# Editing a nanobody against a putative pyridoxamine 5'-phosphate oxidase domain

An arginine stands out on the target's strands, its positive charge flanked by a phenylalanine, valines and exposed glycine backbone. The target is a pyridoxamine 5'-phosphate oxidase putative domain-containing protein from Actinomycetota, possibly just one domain of it.

Target sequence: MGIAPLSIPVEPHDIGQQLHDRPFSYLITVCDGRSHVVALVPEVDGAVLRFVSTGKTSRRDVEANPFVTVVWPPSETSEYSLIADGRATVNGEGLSIVVGRAVLHRPA

Starting nanobody: QVQLQESGGGLVQAGGSLRLSCAASGSISSLNFHDWDRQAPGKQRELVATILRSGFRVYADSVKGRFTISRDNAKNTVYLQMNSLKPEDTAVYYCNAENYRSSGLVDEYWGQGTQVTVSS

The two are predicted to dock like this:
């Protein structure tokens, strides 16, 4: 039984430091109580995530509800996922997200 | 509940400055984001600047170096200092704020907007 915390806060502008061996993310968008999940790799710039291209459903969801979540699964070196919540805007064929909250989270 | 009210908009010559204020009716220190957006006629609304709870600031590329967002938690007020204004900065500017609940729901608060007009 480990004593490691279930959740460790991460400052949104520091999330890039957590990504060295996390090759992809899940982008989660929500519209009308329904979630849509796609596996994509964002560019990271401080607290900003940029998906240069997404599918049409992700962009339509963001136009209706800009609050999104991005999850990077655990890596070989960490049991923690990185979970980032943010506000997205449509930018061309993709999305830009300002992260407002981020945590490392492990299975209980 | 937080109510937001913008002020400080007006008419200014190109190259001039304005300071927008966003006064809140309650505490703003725990909010995850406080934002300024703008919308010009016939254009999509765009994010101009954000200040995070930590004080970290994000700016649109079009305003970097000219605009500064700041926060005074004691006065429950967020400011947008706009310098070196250009005609393309003409828009209605909205302040808004967001807070994440532990449930994952988001509380959103929006102001009514203040007009900024930059003449050449």
């Amino acid at each position: 039984m480990g004593i490691a915390p279930l959740s460790i806060p991460v400052e949104p502008h520091d999330i890039g430091q957590q990504l060295h061996d996390r090759p992809f993310s899940y982008l989660i968008t929500v519209c009308d109580g329904r979630s849509h999940v796609v596996a994509l790799v964002p560019e990271v710039d401080g607290a900003v995530l940029r998906f240069v291209s997404t599918g049409k459903t992700s962009r339509r969801d963001v136009e209706a509800n800009p609050f999104v979540t991005v999850v990077w699964p655990p890596s070989e070196t960490s049991e923690y996922s990185l979970i980032a919540d943010g506000r997205a805007t449509v930018n061309g064929e993709g999305l830009s997200i300002v992260v407002g909250r981020a945590v490392l989270h492990r299975p209980a | 509940q937080v109510q937001l009210q913008e002020s400080g908009g007006g008419l200014v010559q190109a190259g001039g400055s304005l300071r927008l204020s966003c006064a809140a009716s309650g505490s703003i220190s725990s909010l995850n984001f406080h934002d300024w957006d703008r919308q010009a006629p016939g254009k999509q609304r765009e994010l101009v600047a954000t200040i995070l709870r930590s004080g970290f600031r994000v700016y649109a590329d079009s305003v970097k170096g000219r605009f500064t967002i700041s926060r005074d938690n004691a006065k429950n007020t967020v400011y947008l200092q706009m310098n070196s204004l250009k005609p393309e900065d003409t828009a209605v500017y909205y302040c808004n704020a967001e807070n994440y609940r532990s449930s994952g729901l988001v509380d959103e608060y929006w102001g009514q907007g203040t007009q900024v007009t930059v003449s050449s």

All structures and outcomes here come from calculation, with nothing measured. Numbering is sequential along each chain, not by an antibody scheme.

Initially, binder D35 and D37 form salt bridges with that arginine, target R87. The binder's CDR1 loop lies over the neighboring strands, CDR2 reaches target P12 and H13, and CDR3 covers target F67. Every edit is in the binder, and each candidate is compared with the reference, the best design so far.

## F33Y, V58E and Y100G

Q: What follows from one edit in each CDR?

A: The predicted effect is strongly negative, with no reliable placement of the binder. In the reference, F33 and V58 touch target V98, while Y100 covers target D85, G100 and R101. Adding polarity beside valine or deleting a ring could each be costly.

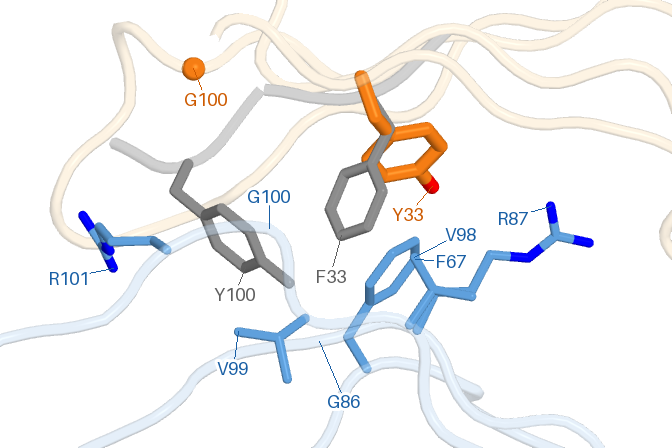
F33Y and Y100G overlaid on the earlier pose near target R87, V98 and G100, with old side chains gray, new ones orange and target residues blue. These views use one predicted model apiece and draw its polar contacts as dashes; some don't hold up in repeat predictions, and the text doesn't count them.

## S54T and N96T

Q: How do threonines fare in CDR2 and CDR3?

A: The calculation strongly disfavors them and finds no dependable pose. S54 only grazes target E11 and H13, whereas N96 hydrogen-bonds to target R87, which a shorter threonine may not reach. Neither edit is isolated here.

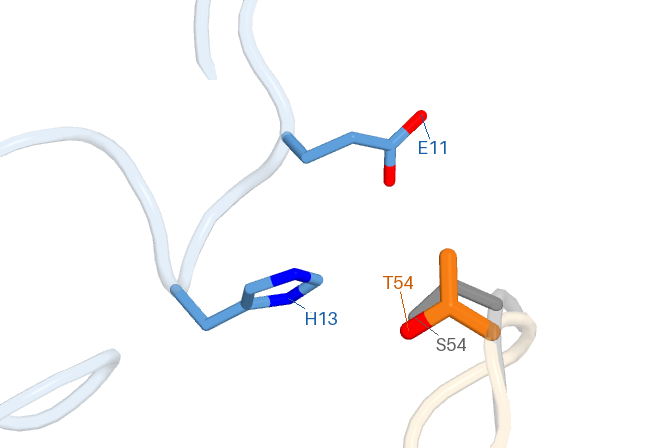
S54T beside target E11 and H13.

## L52S

Q: What does serine do here in CDR2?

A: By the model, this candidate is far less likely to bind, and its pose is uncertain. Leucine rests against target P12 in a helix; small, polar serine probably leaves that nonpolar ring poorly covered.

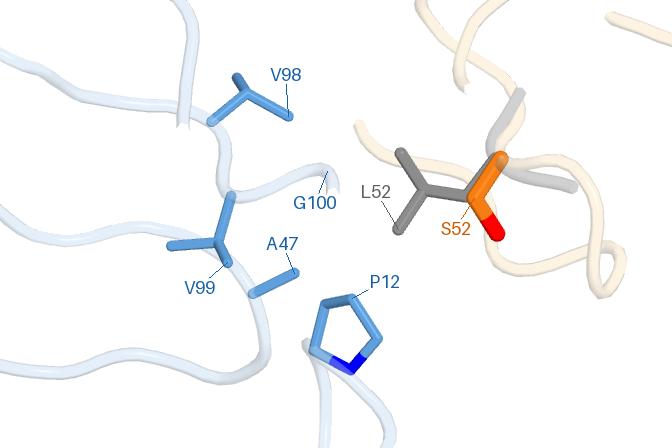
L52S overlaid on the earlier pose near target P12 and V98.

## S54T

Q: What about this CDR2 edit alone?

A: Its predicted effect is strongly negative, again without a trustworthy pose. Serine's faint contacts with target E11 and H13 do not explain this. S54T could account for the earlier pair's result, leaving N96T unjudged.

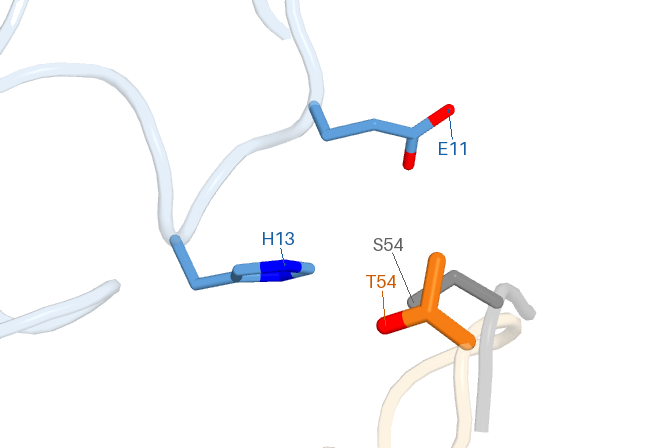
S54T with target E11 and H13.

## E98Q and V106F

Q: How does CDR3 take an amide and a ring?

A: The pair is disfavored by the calculation, and the pose becomes unreliable. Both original residues lean on target F67. Phenylalanine might crowd it, but the lost charge could also matter.

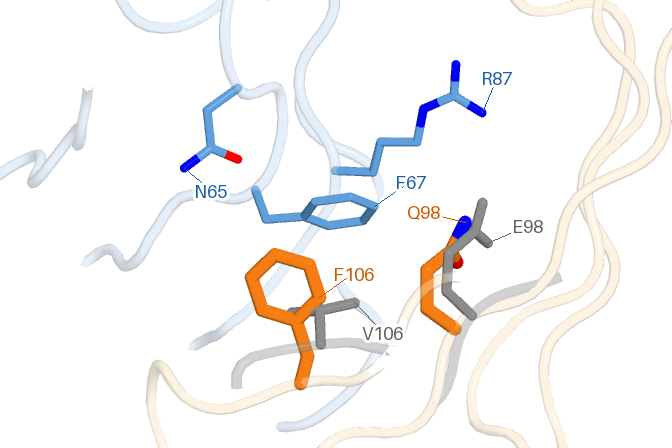
E98Q and V106F near target F67 and R87.

## F33H and L52F

Q: What comes of these rings in CDR1 and CDR2?

A: Binding is far less likely, by the model, with no settled pose. Histidine brings polarity where F33 covers target V98 through G100, and phenylalanine adds bulk where L52 meets target P12. Either may contribute.

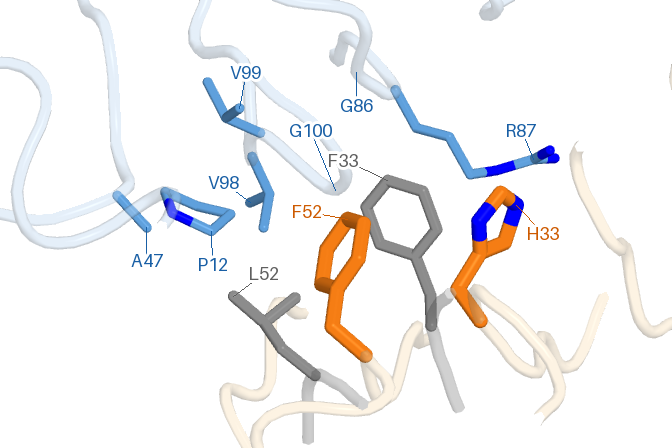
F33H and L52F near target P12, R87 and V98.

## E98F, S102A and V106L

Q: How do these CDR3 edits fare together?

A: The predicted effect is strongly positive, making this the new reference. Binder F98 and L106 keep their predecessors' contact with target F67, and A102 brushes target R101, where serine had no steady contact. Binder L47 and T50 newly meet target T89 and V98, respectively. Nonpolar surroundings plausibly suit F67 better than a carboxylate does, though the edits share the credit.

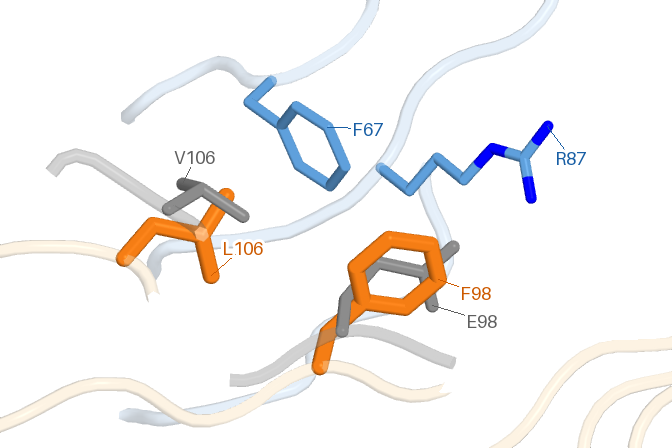
E98F and V106L near target F67 and R87.

## V58T

Q: What does a hydroxyl do at this CDR2 position?

A: The predicted effect is neutral, so valine stays. Threonine has a similar branched shape and keeps the contacts with target V48 and V98, suggesting that modest polarity is tolerated.

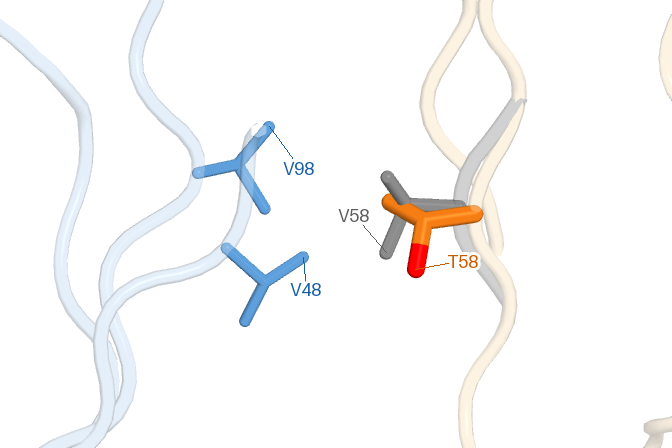
V58T beside target V48 and V98.

## F33M

Q: How does methionine compare in CDR1?

A: The calculation favors it, and it joins the reference. Phenylalanine now touches target R87 and G100; methionine touches target V98 and G100. Its flexible, nonpolar chain may fit this strand surface more easily.

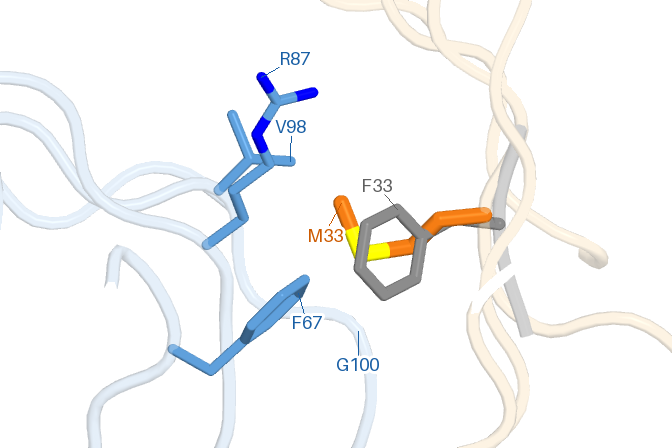
F33M near target R87, V98 and G100.

## L52F

Q: What does this CDR2 ring do by itself?

A: The predicted effect is negative. Phenylalanine keeps target P12 and adds A47, V98 and V99, but binder M33, L47 and F56 lose target G100, T89 and G46, respectively. Despite other new contacts, the ring seems to unsettle its neighbors.

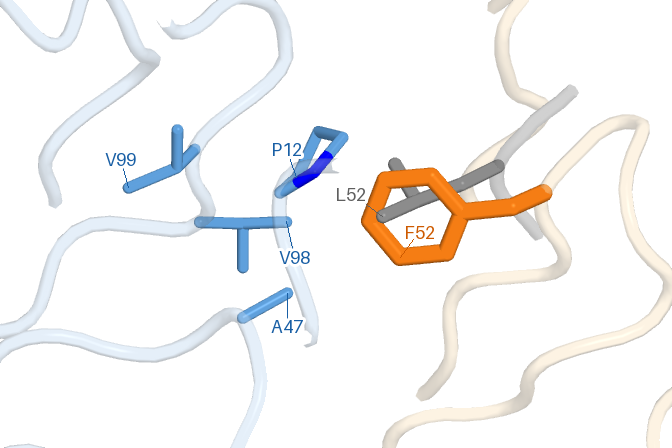
L52F among target P12, A47, V98 and V99.

## M33N, D35W and Y100I

Q: What happens when CDR1 and CDR3 change together?

A: This candidate is strongly disfavored by the calculation. The pose shifts, and N33 loses target V98 and only skims G100. Isoleucine reaches target F67 but lacks tyrosine's hydrogen bond to the target G86 backbone. W35 lies against target R87, yet the salt bridges from both binder aspartates vanish, a plausible but unisolated cause.

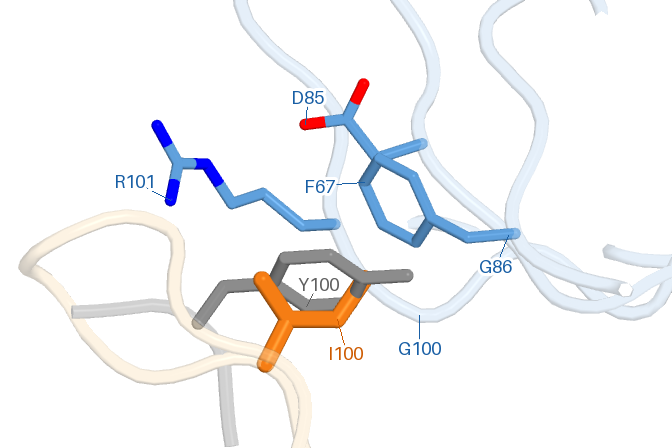
Y100I near target F67, D85, G86 and R101.

## N96Y and G104S

Q: How do added hydroxyl side chains fare in CDR3?

A: The model makes binding far less likely. Tyrosine presses against target R87, which asparagine now only grazes, while S104 loses glycine's slight contact with target R101. Framework W110 also leaves target F67. Crowding or reduced loop flexibility could be responsible.

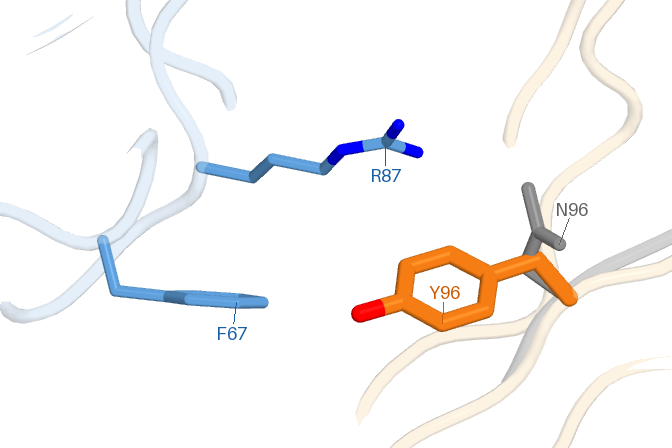
N96Y near target F67 and R87.

## F56Y and Y100F

Q: What if CDR2 gains a hydroxyl and CDR3 loses one?

A: The predicted effect is positive, and both edits enter the reference. Y56 keeps target H13, G46 and A47. F100 retains target D85, G100 and R101, adds F67, and touches G86 without the former hydrogen bond. Binder N32 and R101 also lose hydrogen bonds, and M33 leaves target G100. Broader ring contact may compensate, but neither edit is tested alone.

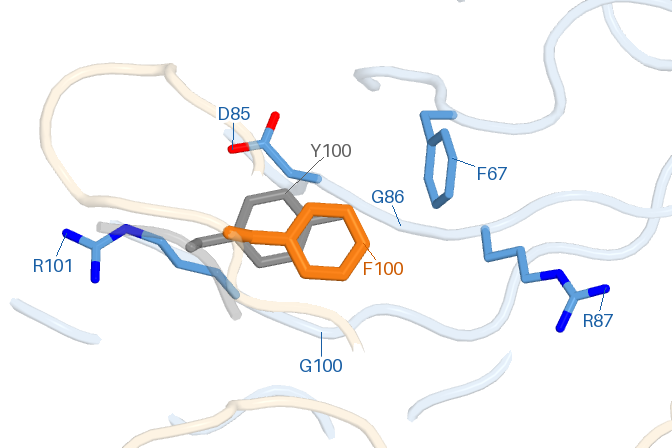
Y100F near target F67, D85, G86 and R101.

## L52Y, F100L and E108L

Q: How does a CDR2 tyrosine fare with CDR3 leucines?

A: The calculation strongly disfavors the combination. Y52 spreads beyond target P12 and hydrogen-bonds to the target V99 backbone, while L108 adds target P66 to F67. However, L100 keeps only target R101, and binder L47 and Y56 lose contacts as with L52F. Lost coverage probably outweighs the gains.

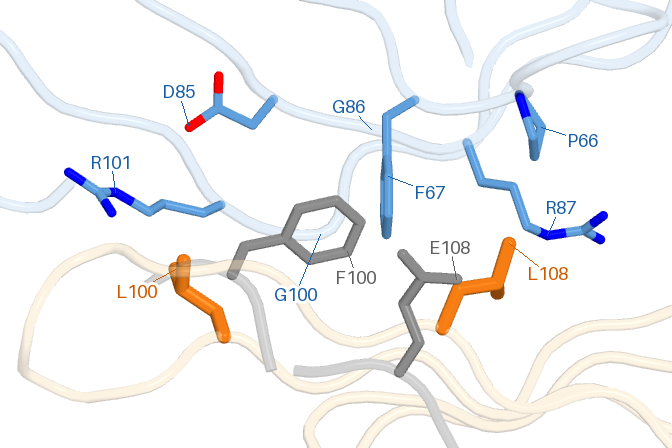
F100L and E108L near target P66, F67 and R101.

## L52V and F98L

Q: What do smaller nonpolar residues do in CDR2 and CDR3?

A: This candidate is less likely to bind, by the model. V52 loses target P12 and merely brushes V98 and V99. L98 keeps target F67 but drops phenylalanine's contact with R87, and binder W110 leaves F67. A new hydrogen bond from binder S54 to target H13 apparently cannot compensate.

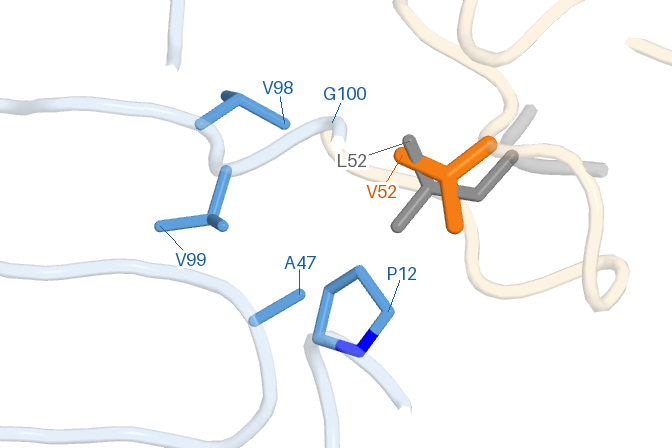
L52V near target P12, V98 and V99.

## T50E and Y56L

Q: How does CDR2 take an acid and a leucine?

A: The predicted effect is strongly negative, and no reliable pose emerges. Glutamate puts charge where T50 meets target V98, while leucine removes the ring covering target H13, G46 and A47. Either could hurt.

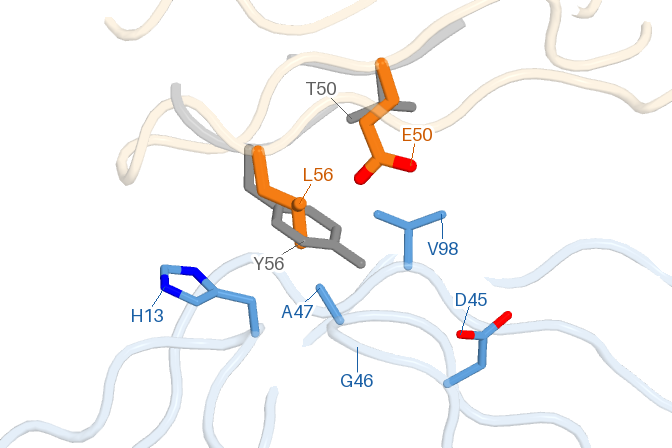
Y56L and T50E overlaid on the earlier pose near target H13, A47 and V98.

## T50R, Y56H and L106F

Q: What about arginine and histidine in CDR2, with phenylalanine in CDR3?

A: They are strongly disfavored by the calculation, with the placement uncertain. Charge again replaces threonine beside target V98, a smaller ring replaces tyrosine by target H13, and bulk increases by target F67. Their separate effects are unknown.

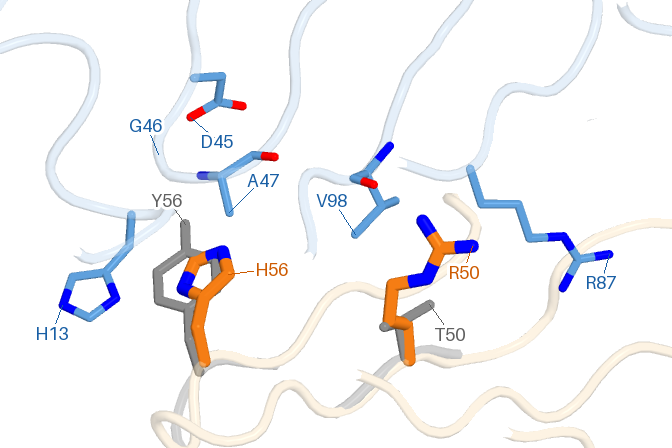
Y56H and T50R overlaid on the earlier pose near target H13, R87 and V98.

## F98V

Q: How does valine fare here in CDR3?

A: The model sees essentially no change, so phenylalanine stays. Valine keeps target F67 but loses R87. Binder M33 gains target R87 and G100, while binder L47 and W110 lose contacts. A ring seems unnecessary here, which points to L52V as the likelier cost alongside F98L.

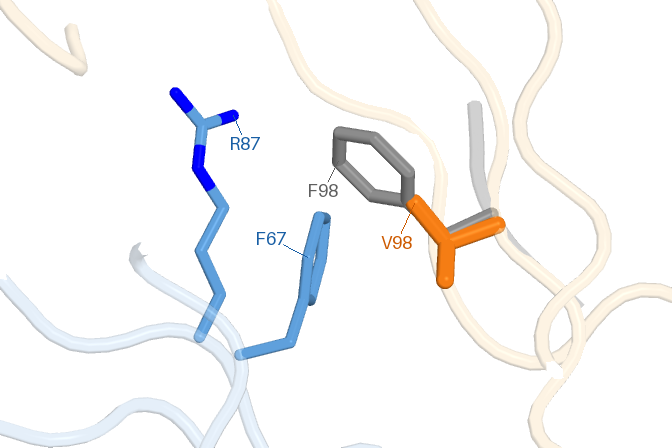
F98V near target F67 and R87.

## The resulting design

The best design carries F33M, F56Y, E98F, Y100F, S102A and V106L. The calculation strongly favors it over the start and places its interface with confidence.

Final sequence: QVQLQESGGGLVQAGGSLRLSCAASGSISSLNMHDWDRQAPGKQRELVATILRSGYRVYADSVKGRFTISRDNAKNTVYLQMNSLKPEDTAVYYCNAFNFRASGLLDEYWGQGTQVTVSS

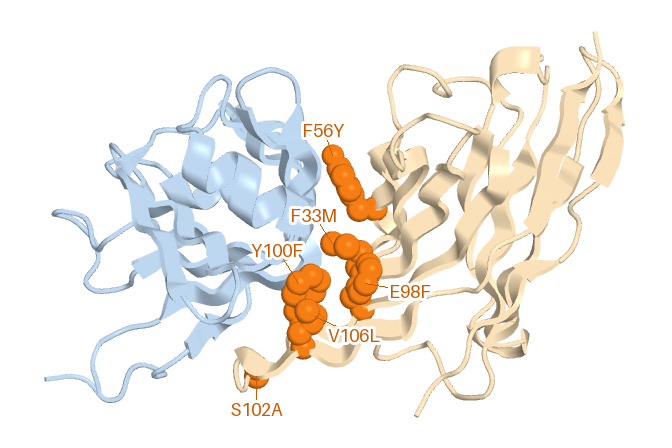
The whole complex, with the target pale blue, the binder pale orange and side chains differing from the start as orange spheres.

## What this target wants

The predictions favor keeping binder D35 and D37 paired with target R87, and surrounding target F67 with nonpolar side chains at binder 98, 100 and 106. Position 98 accepts phenylalanine or valine, while every favored design has a ring at 100.

Toward target P12 and H13, they favor leucine at binder 52, serine at 54 and tyrosine or phenylalanine at 56. Around target V98, they favor methionine at 33 and valine or threonine at 58, with threonine retained at 50.

The clearest edits to avoid are L52S, L52F and S54T, each disfavored alone. Charge at binder 50 or 58, polar residues at 33, phenylalanine at 106 and smaller residues at 56 or 100 are suspect, but appear only in combinations. Extra contacts do not by themselves improve predicted binding.